Mutating a minibinder against a CBS-domain protein from Pyrobaculum aerophilum

The site on this conserved CBS-domain protein from Pyrobaculum aerophilum posed a problem of mixed chemistry. A largely helical surface of methionine, valine and alanine lay among acidic and basic side chains, so a binder had to cover nonpolar ground while accommodating the charges around it. All structures and binding outcomes described here were computed, and none was measured.

Target sequence: MALSRLRDLINESLALKSAFRKKVALRYSAYDAAPRELITIGPEKTLKEAVDLMVKYNIGFLPVVEGGKLLGVLSESDVMRLVAQGVDLNTPISVYMNTKPITVSKQSTLREAAELMVKHNIRHLPVIEDGKVVAVLSVKDIVKVIG

Starting binder sequence: MTKKEIREIQMKELDSLQEKIKNTSSPKEKKYYTLKAMELLAIMLNSKDFLERARTYLKSDEFNQ

Predicted complex (target, then binder):
Amino acid sequence: MALSRLRDLINESLALKSAFRKKVALRYSAYDAAPRELITIGPEKTLKEAVDLMVKYNIGFLPVVEGGKLLGVLSESDVMRLVAQGVDLNTPISVYMNTKPITVSKQSTLREAAELMVKHNIRHLPVIEDGKVVAVLSVKDIVKVIG
Amino acid sequence: MTKKEIREIQMKELDSLQEKIKNTSSPKEKKYYTLKAMELLAIMLNSKDFLERARTYLKSDEFNQ
């Protein structure tokens, strides 16, 4: 699912005649639109184990969590880049994870989330409540609600 | 075949490609195996964007020199 499609949907929601349903849908919370099943991984696991989880659950994004705390994130884009660079997939996730991901709160709207995804050229956002990851919202999840 | 069996086969092939990358001294072979690993990974992740990128690299002047 391309970020260009998400940009188009945002722009359509701003047009008066495309309208009313898409405007209402974009006010829904990021949390409510996200899948209920949350798949995470520990920082000591390998990049290969991350790939295994991504394939098993058909997901492109893993919060890296230890003791309930979000330490970082790893995406399928990250893994592809690392493979292209010749990185050994038996390397711990903590070596390459993104430790400063962009996140949203449980109360953030789909519009706010979509705008962040387009602005930062990212396809997933961790949803945070009280410092903990409670969901992951993807471009696919937003498009399912408004497309 | 079950999804689990397919995933296990794909993971073994990915391991095999990674071992070939480690064990070859040829820069051309290392690049070839790296591109094949990228292609396999894109298939495994069901990522059309990454699959197209990997296949583009396989067709590039860099690969075919």

The 65-residue binder began with three helices on the target. Helix 1 formed salt bridges to target K48, D52 and D88 and rested against L89. Helix 2 covered the target's nonpolar stretch, including M54, V55, M80, V83 and A84, and helix 3 reached target E76, S77, M80 and R123. All mutations were in the binder, and each mutant was built on and compared with the best design up to that point, called the template.

1. S47E was predicted to impair binding. The serine, in the loop before helix 3, had hydrogen-bonded to target E76. Glutamate still touched E76 but replaced that bond with a close approach of negative charges, and the repulsion probably explained the loss. The starting design remained the template.

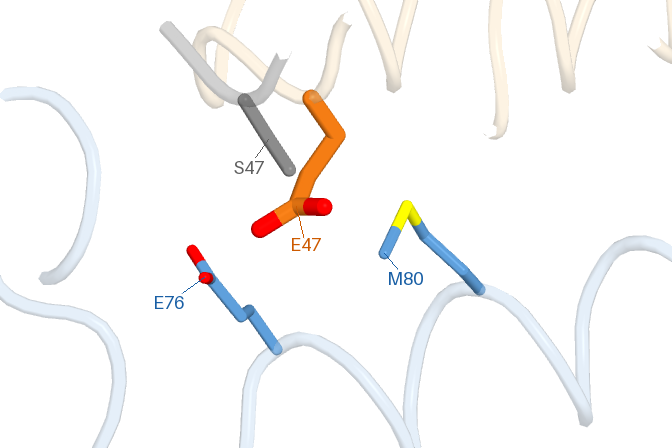
Binder mutation S47E near target E76 and M80, with the old side chain in gray, the new one in orange and target residues in blue. Dashes in these pictures mark polar contacts in a single prediction; a bond that most other predictions lack is treated as absent in the text.

2. With M38F, predicted affinity rose. The methionine in helix 2 had lain against target M80 and A84, whereas the phenylalanine met M80 and V83. Binder Q18 also came into contact with target V83 and G86, although it lost a hydrogen bond to the L89 backbone. A broad, rigid ring plausibly covered this nonpolar patch better than a flexible chain. This mutant became the template.

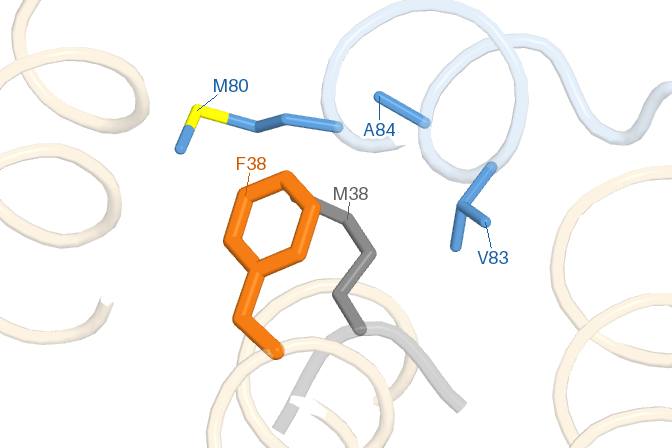
M38F in the binder, shown with target M80, V83 and A84.

3. A37V brought a large predicted loss. The alanine in helix 2 had only grazed target V83. Valine made fuller contact with it, but binder Q18 lost its hold on V83 and G86, and a regained salt bridge between binder K22 and target D88 did not compensate. The branched side chain may have crowded a tight space between the helices and the target. A37 was retained.

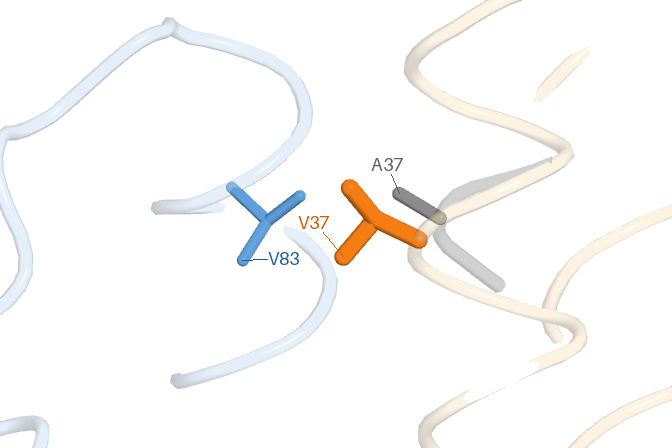
Binder mutation A37V beside target V83.

4. D15V+R53Q produced a predicted gain. In helix 1, the valine gave up a salt bridge to target K48 and only brushed K48 and L89. In helix 3, R53 had paired with target E76 but also sat close to the positive R123. The neutral glutamine kept a hydrogen bond to target S77 and added one to R123. Binder I21 also settled against target V83 and G86, while F38 left V83. Relief of repulsion at R123 was a reasonable explanation, but neither mutation was tried alone, so the credit could not be assigned. Both were carried into the new template.

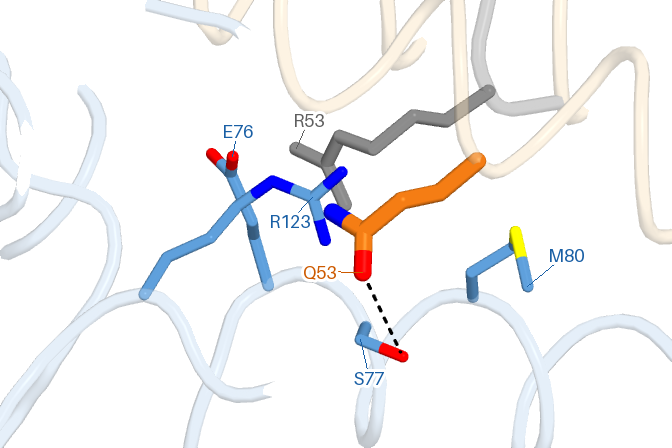
The binder's R53Q mutation among target E76, S77, M80 and R123.

5. D49E left predicted affinity essentially unchanged. At the start of helix 3, the aspartate had formed a salt bridge with target R123 and hydrogen bonds to the backbone of target M1 and A2. The longer glutamate lost these and remained near the like charge of target E76. Those polar contacts apparently contributed little on balance, perhaps because water could replace them. The template kept D49.

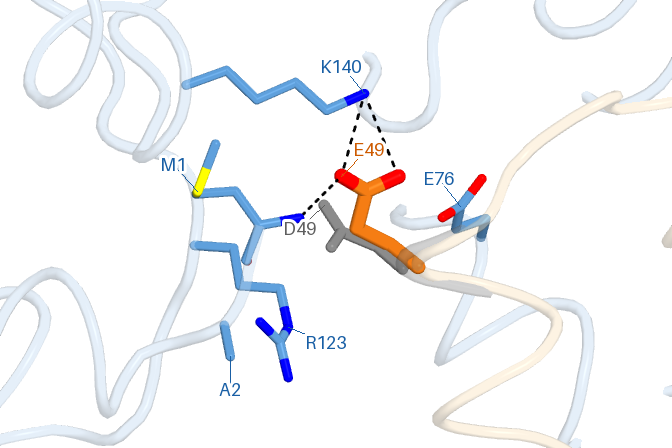
D49E in the binder, with target M1, A2, E76, R123 and K140.

6. Predicted affinity fell with T34M+E52I. Methionine at position 34 in helix 2 touched target A84, as threonine had, and found no new partner. Isoleucine at position 52 in helix 3 gave up the salt bridge to target R123 and made no lasting contact. The mutant thus added nonpolar surface with no evident return, though the share of each mutation was unresolved. Neither was kept.

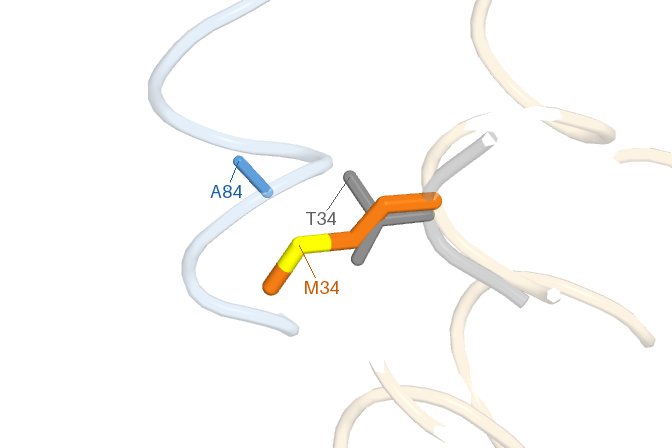
Binder mutation T34M next to target A84.

7. L14Q+I21L was predicted to weaken binding. Both positions lay in helix 1. Glutamine still reached target L89, but put a polar amide where leucine had offered a hydrophobic partner. Leucine at position 21 kept the contact with target G86 and lost the one with V83, while binder Q18 rearranged along the adjoining target loop. Either mutation could have loosened the nonpolar fit, and the template stood.

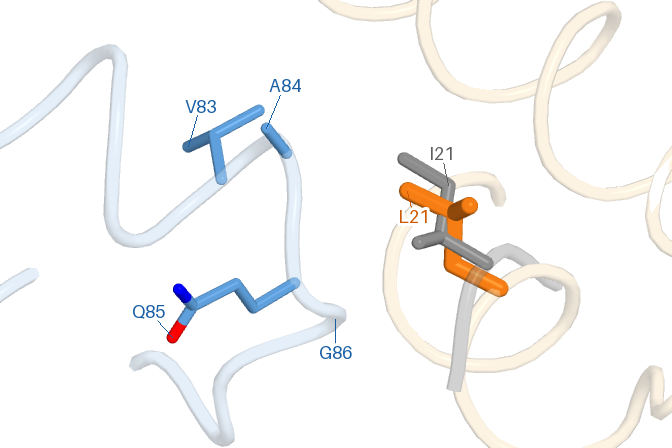
The I21L mutation of the binder, alongside target V83, A84, Q85 and G86.

8. F50L caused a steep fall in predicted affinity. The phenylalanine in helix 3 had spanned target E76 and M80, and its backbone had hydrogen-bonded to E76. Leucine held only M80, and binder I21 lost target V83 as well. Hydrophobic character alone seemed insufficient here, and the ring's reach probably helped seat the binder. F50 stayed.

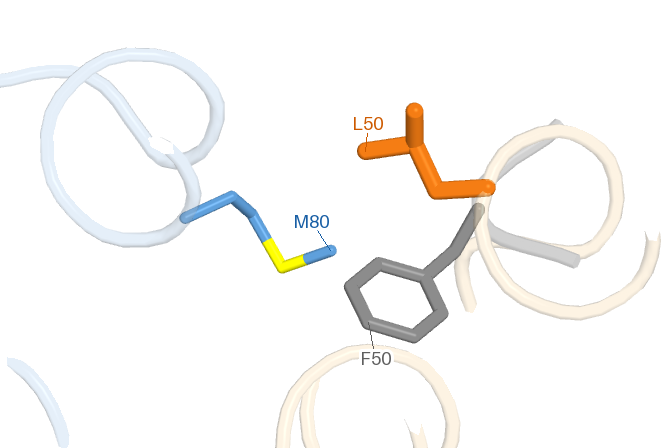
Binder mutation F50L near target M80, with the old binder superimposed on the new pose.

9. V15I made no appreciable difference to predicted binding. The slightly larger side chain in helix 1 rested on target K48, which valine had only skimmed. Elsewhere, binder Q18 lost contact with target L89, and binder D49 with target M1. The added contact may have been too small to matter, or may have been offset by those losses. V15 remained in the template.

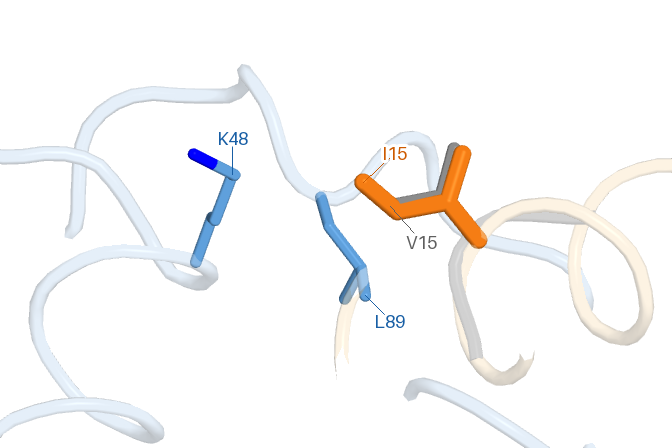
V15I in the binder, with target K48 and L89.

10. For F50N, the predicted loss was large. Like leucine, asparagine touched target M80 but lost both the side-chain contact and the backbone hydrogen bond with E76. Binder L41 and L45 picked up target M80 and E76, respectively, without rescuing the mutant. Since a polar and a nonpolar replacement both fared badly, the size and shape of the ring were the likely requirement. The mutation was discarded.

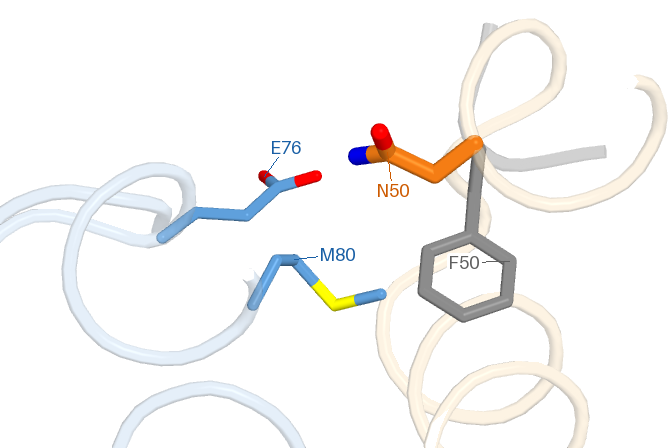
Binder mutation F50N with target E76 and M80, the old binder overlaid on the new pose.

11. F38T was predicted to impair binding severely. In the template, F38 lay against target M80 and A84. The short, polar threonine scarcely reached these residues or V83, and binder I21 lost its contacts with target V83 and G86. Removing the ring probably left the nonpolar patch poorly covered and unsettled the neighboring helix. The template was unchanged.

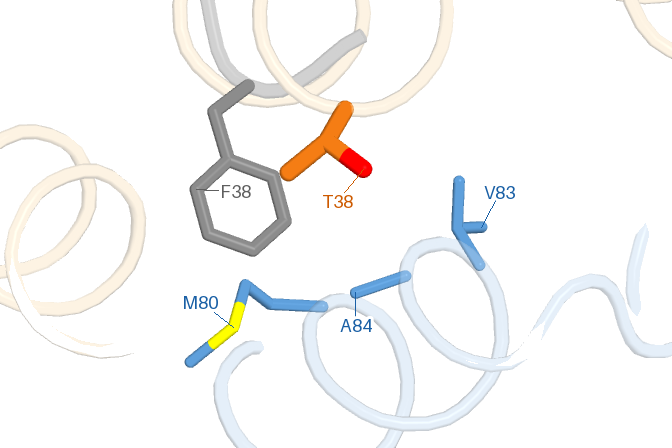
The binder's F38T mutation facing target M80, V83 and A84.

12. Predicted affinity held roughly level with Q18V+A37G. Valine in helix 1 gave up the glutamine's hydrogen bond to the backbone of target G86, but made nonpolar contact with V83, G86 and L89. Glycine in helix 2 lost the alanine's faint contact with V83. The new packing may have made up for the missing bond, although opposing effects of the two mutations could not be excluded. The pair was not adopted.

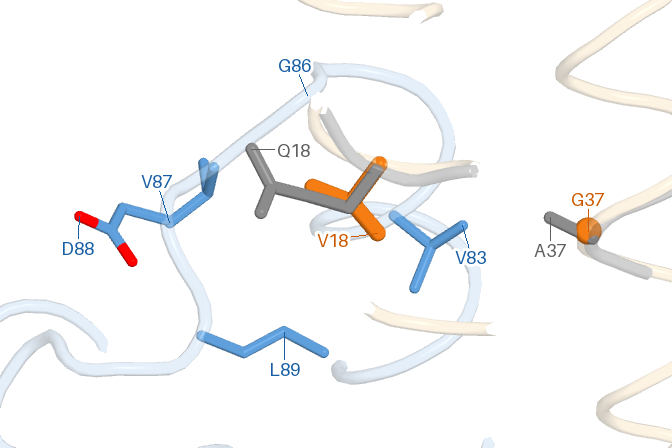
Binder mutations Q18V+A37G with target V83, G86, V87, D88 and L89.

13. F38L lowered predicted affinity. Leucine kept the contact with target M80 but did not extend to A84. Binder I21 again lost target V83, and binder Q53 lost its hydrogen bond to target R123. The cost was smaller than with threonine, consistent with leucine supplying part of the needed hydrophobic bulk. Phenylalanine had now outperformed methionine, leucine and threonine here, and it was retained.

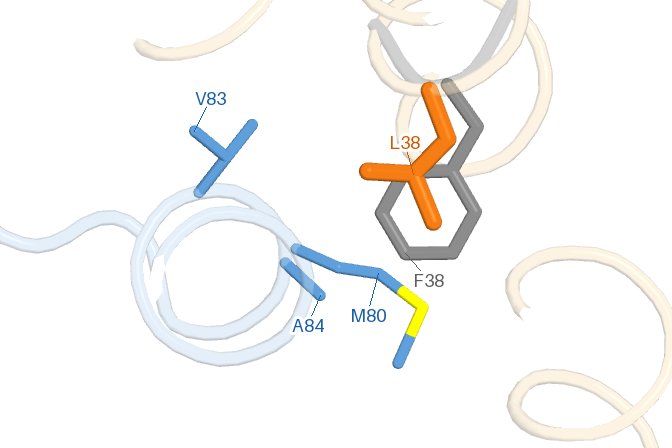
F38L in the binder, shown with target M80, V83 and A84.

14. E52F was neutral for predicted binding. The salt bridge to target R123 disappeared, and the ring made only glancing contact with target M1. Binder D49 also lost contacts with M1 and R123. The E52 salt bridge therefore appeared dispensable, so its removal was not a sufficient explanation for the predicted loss with T34M+E52I. The template kept E52.

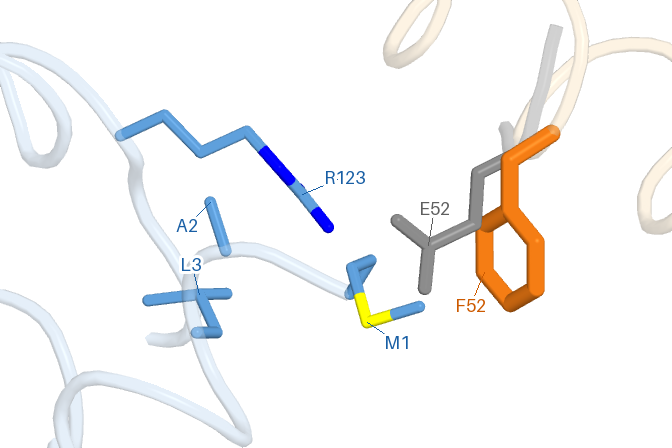
Binder mutation E52F near target M1, A2, L3 and R123.

15. I21V+A54P led to a sharp drop in predicted affinity. The shorter valine in helix 1 no longer reached target V83 or G86, and the proline lost the alanine's marginal contact with target M80. The binder shifted on the target, and its Q18 changed backbone partners from target G86 to V87 and L89. Proline lacks the amide hydrogen needed within a helix and may have distorted helix 3, but its effect could not be separated from that of I21V. Both were dropped.

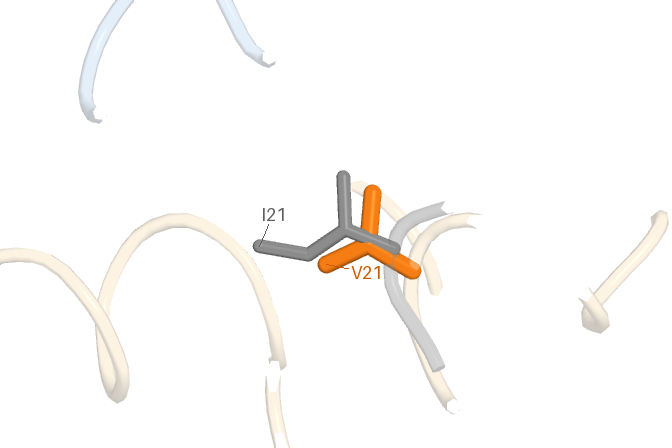
Binder mutation I21V, with the old binder superimposed on the new pose and no target residue near enough to be drawn.

16. A predicted loss followed N46L+E52K. In the loop after helix 2, leucine touched target N58 as lightly as asparagine had. Lysine lost the salt bridge to target R123 and found no stable partner, and binder D49 lost contacts with target M1 and R123. Since E52F had tolerated similar losses, the contacts did not explain this result. A positive charge near R123 or an altered loop conformation might have been responsible. The template was left as it was.

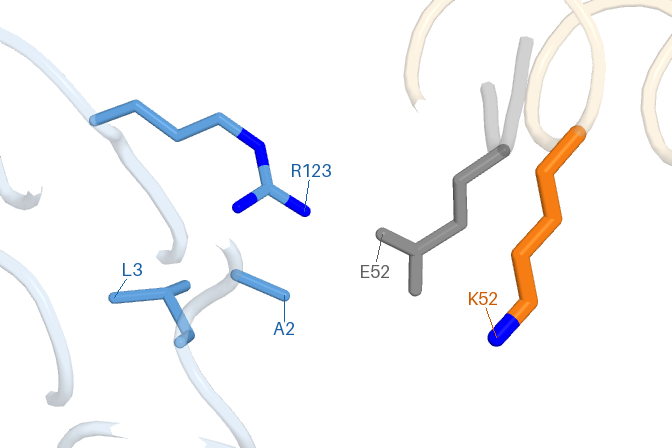
The binder's E52K mutation with target A2, L3 and R123.

17. With Y57V, predicted affinity fell steeply. The tyrosine in helix 3 had stretched across target M80, R81 and A84, whereas valine reached only M80. Binder Q53 gained contact with M80 but lost its hydrogen bond to target R123. The ring had probably covered both the nonpolar patch and the aliphatic part of R81, an area too wide for valine. Y57 was kept.

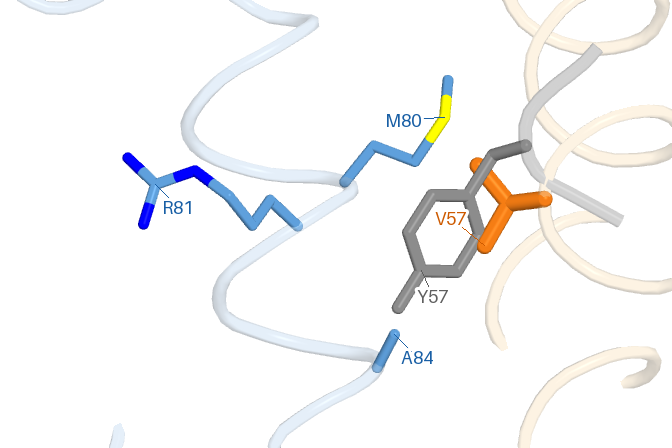
Y57V in the binder, with target M80, R81 and A84.

The best design overall was mutant 4, which carried D15V+M38F+R53Q. Its interface was modelled with confidence, and its predicted binding was far better than that of the starting design.

Final binder sequence: MTKKEIREIQMKELVSLQEKIKNTSSPKEKKYYTLKAFELLAIMLNSKDFLEQARTYLKSDEFNQ

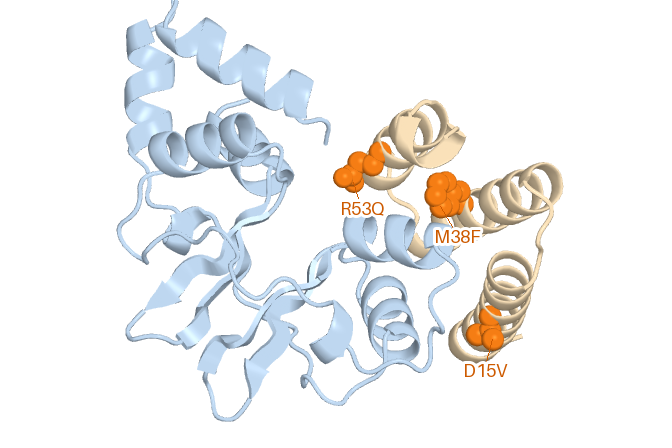
The whole final complex, with the target in pale blue, the binder in pale orange and the side chains that differ from the start as orange spheres.

The predictions favored, above all, aromatic side chains around target M80: binder F38 reaching toward A84, F50 toward E76, and Y57 across R81 and A84. Every smaller replacement tried at these positions lowered predicted affinity. Nearby, position 37 appeared to need a small residue. The best design also had L14 against target L89 and I21 against V83 and G86, though these were changed only in double mutants. Binder R7, M11, L41, M44 and L45 completed the interface but were never varied.

At the charged rim, the predictions favored neutral hydrogen-bonding residues: S47 for target E76 and, on the evidence of a double mutant, Q53 for target S77 and R123. The salt bridges from binder positions 15, 49 and 52 could each be given up in some mutant without a predicted loss. The changes to avoid were shrinking the aromatic residues, adding branched bulk at position 37, placing an acid beside target E76 at position 47 and, less certainly, putting a positive charge near target R123 or a proline within helix 3.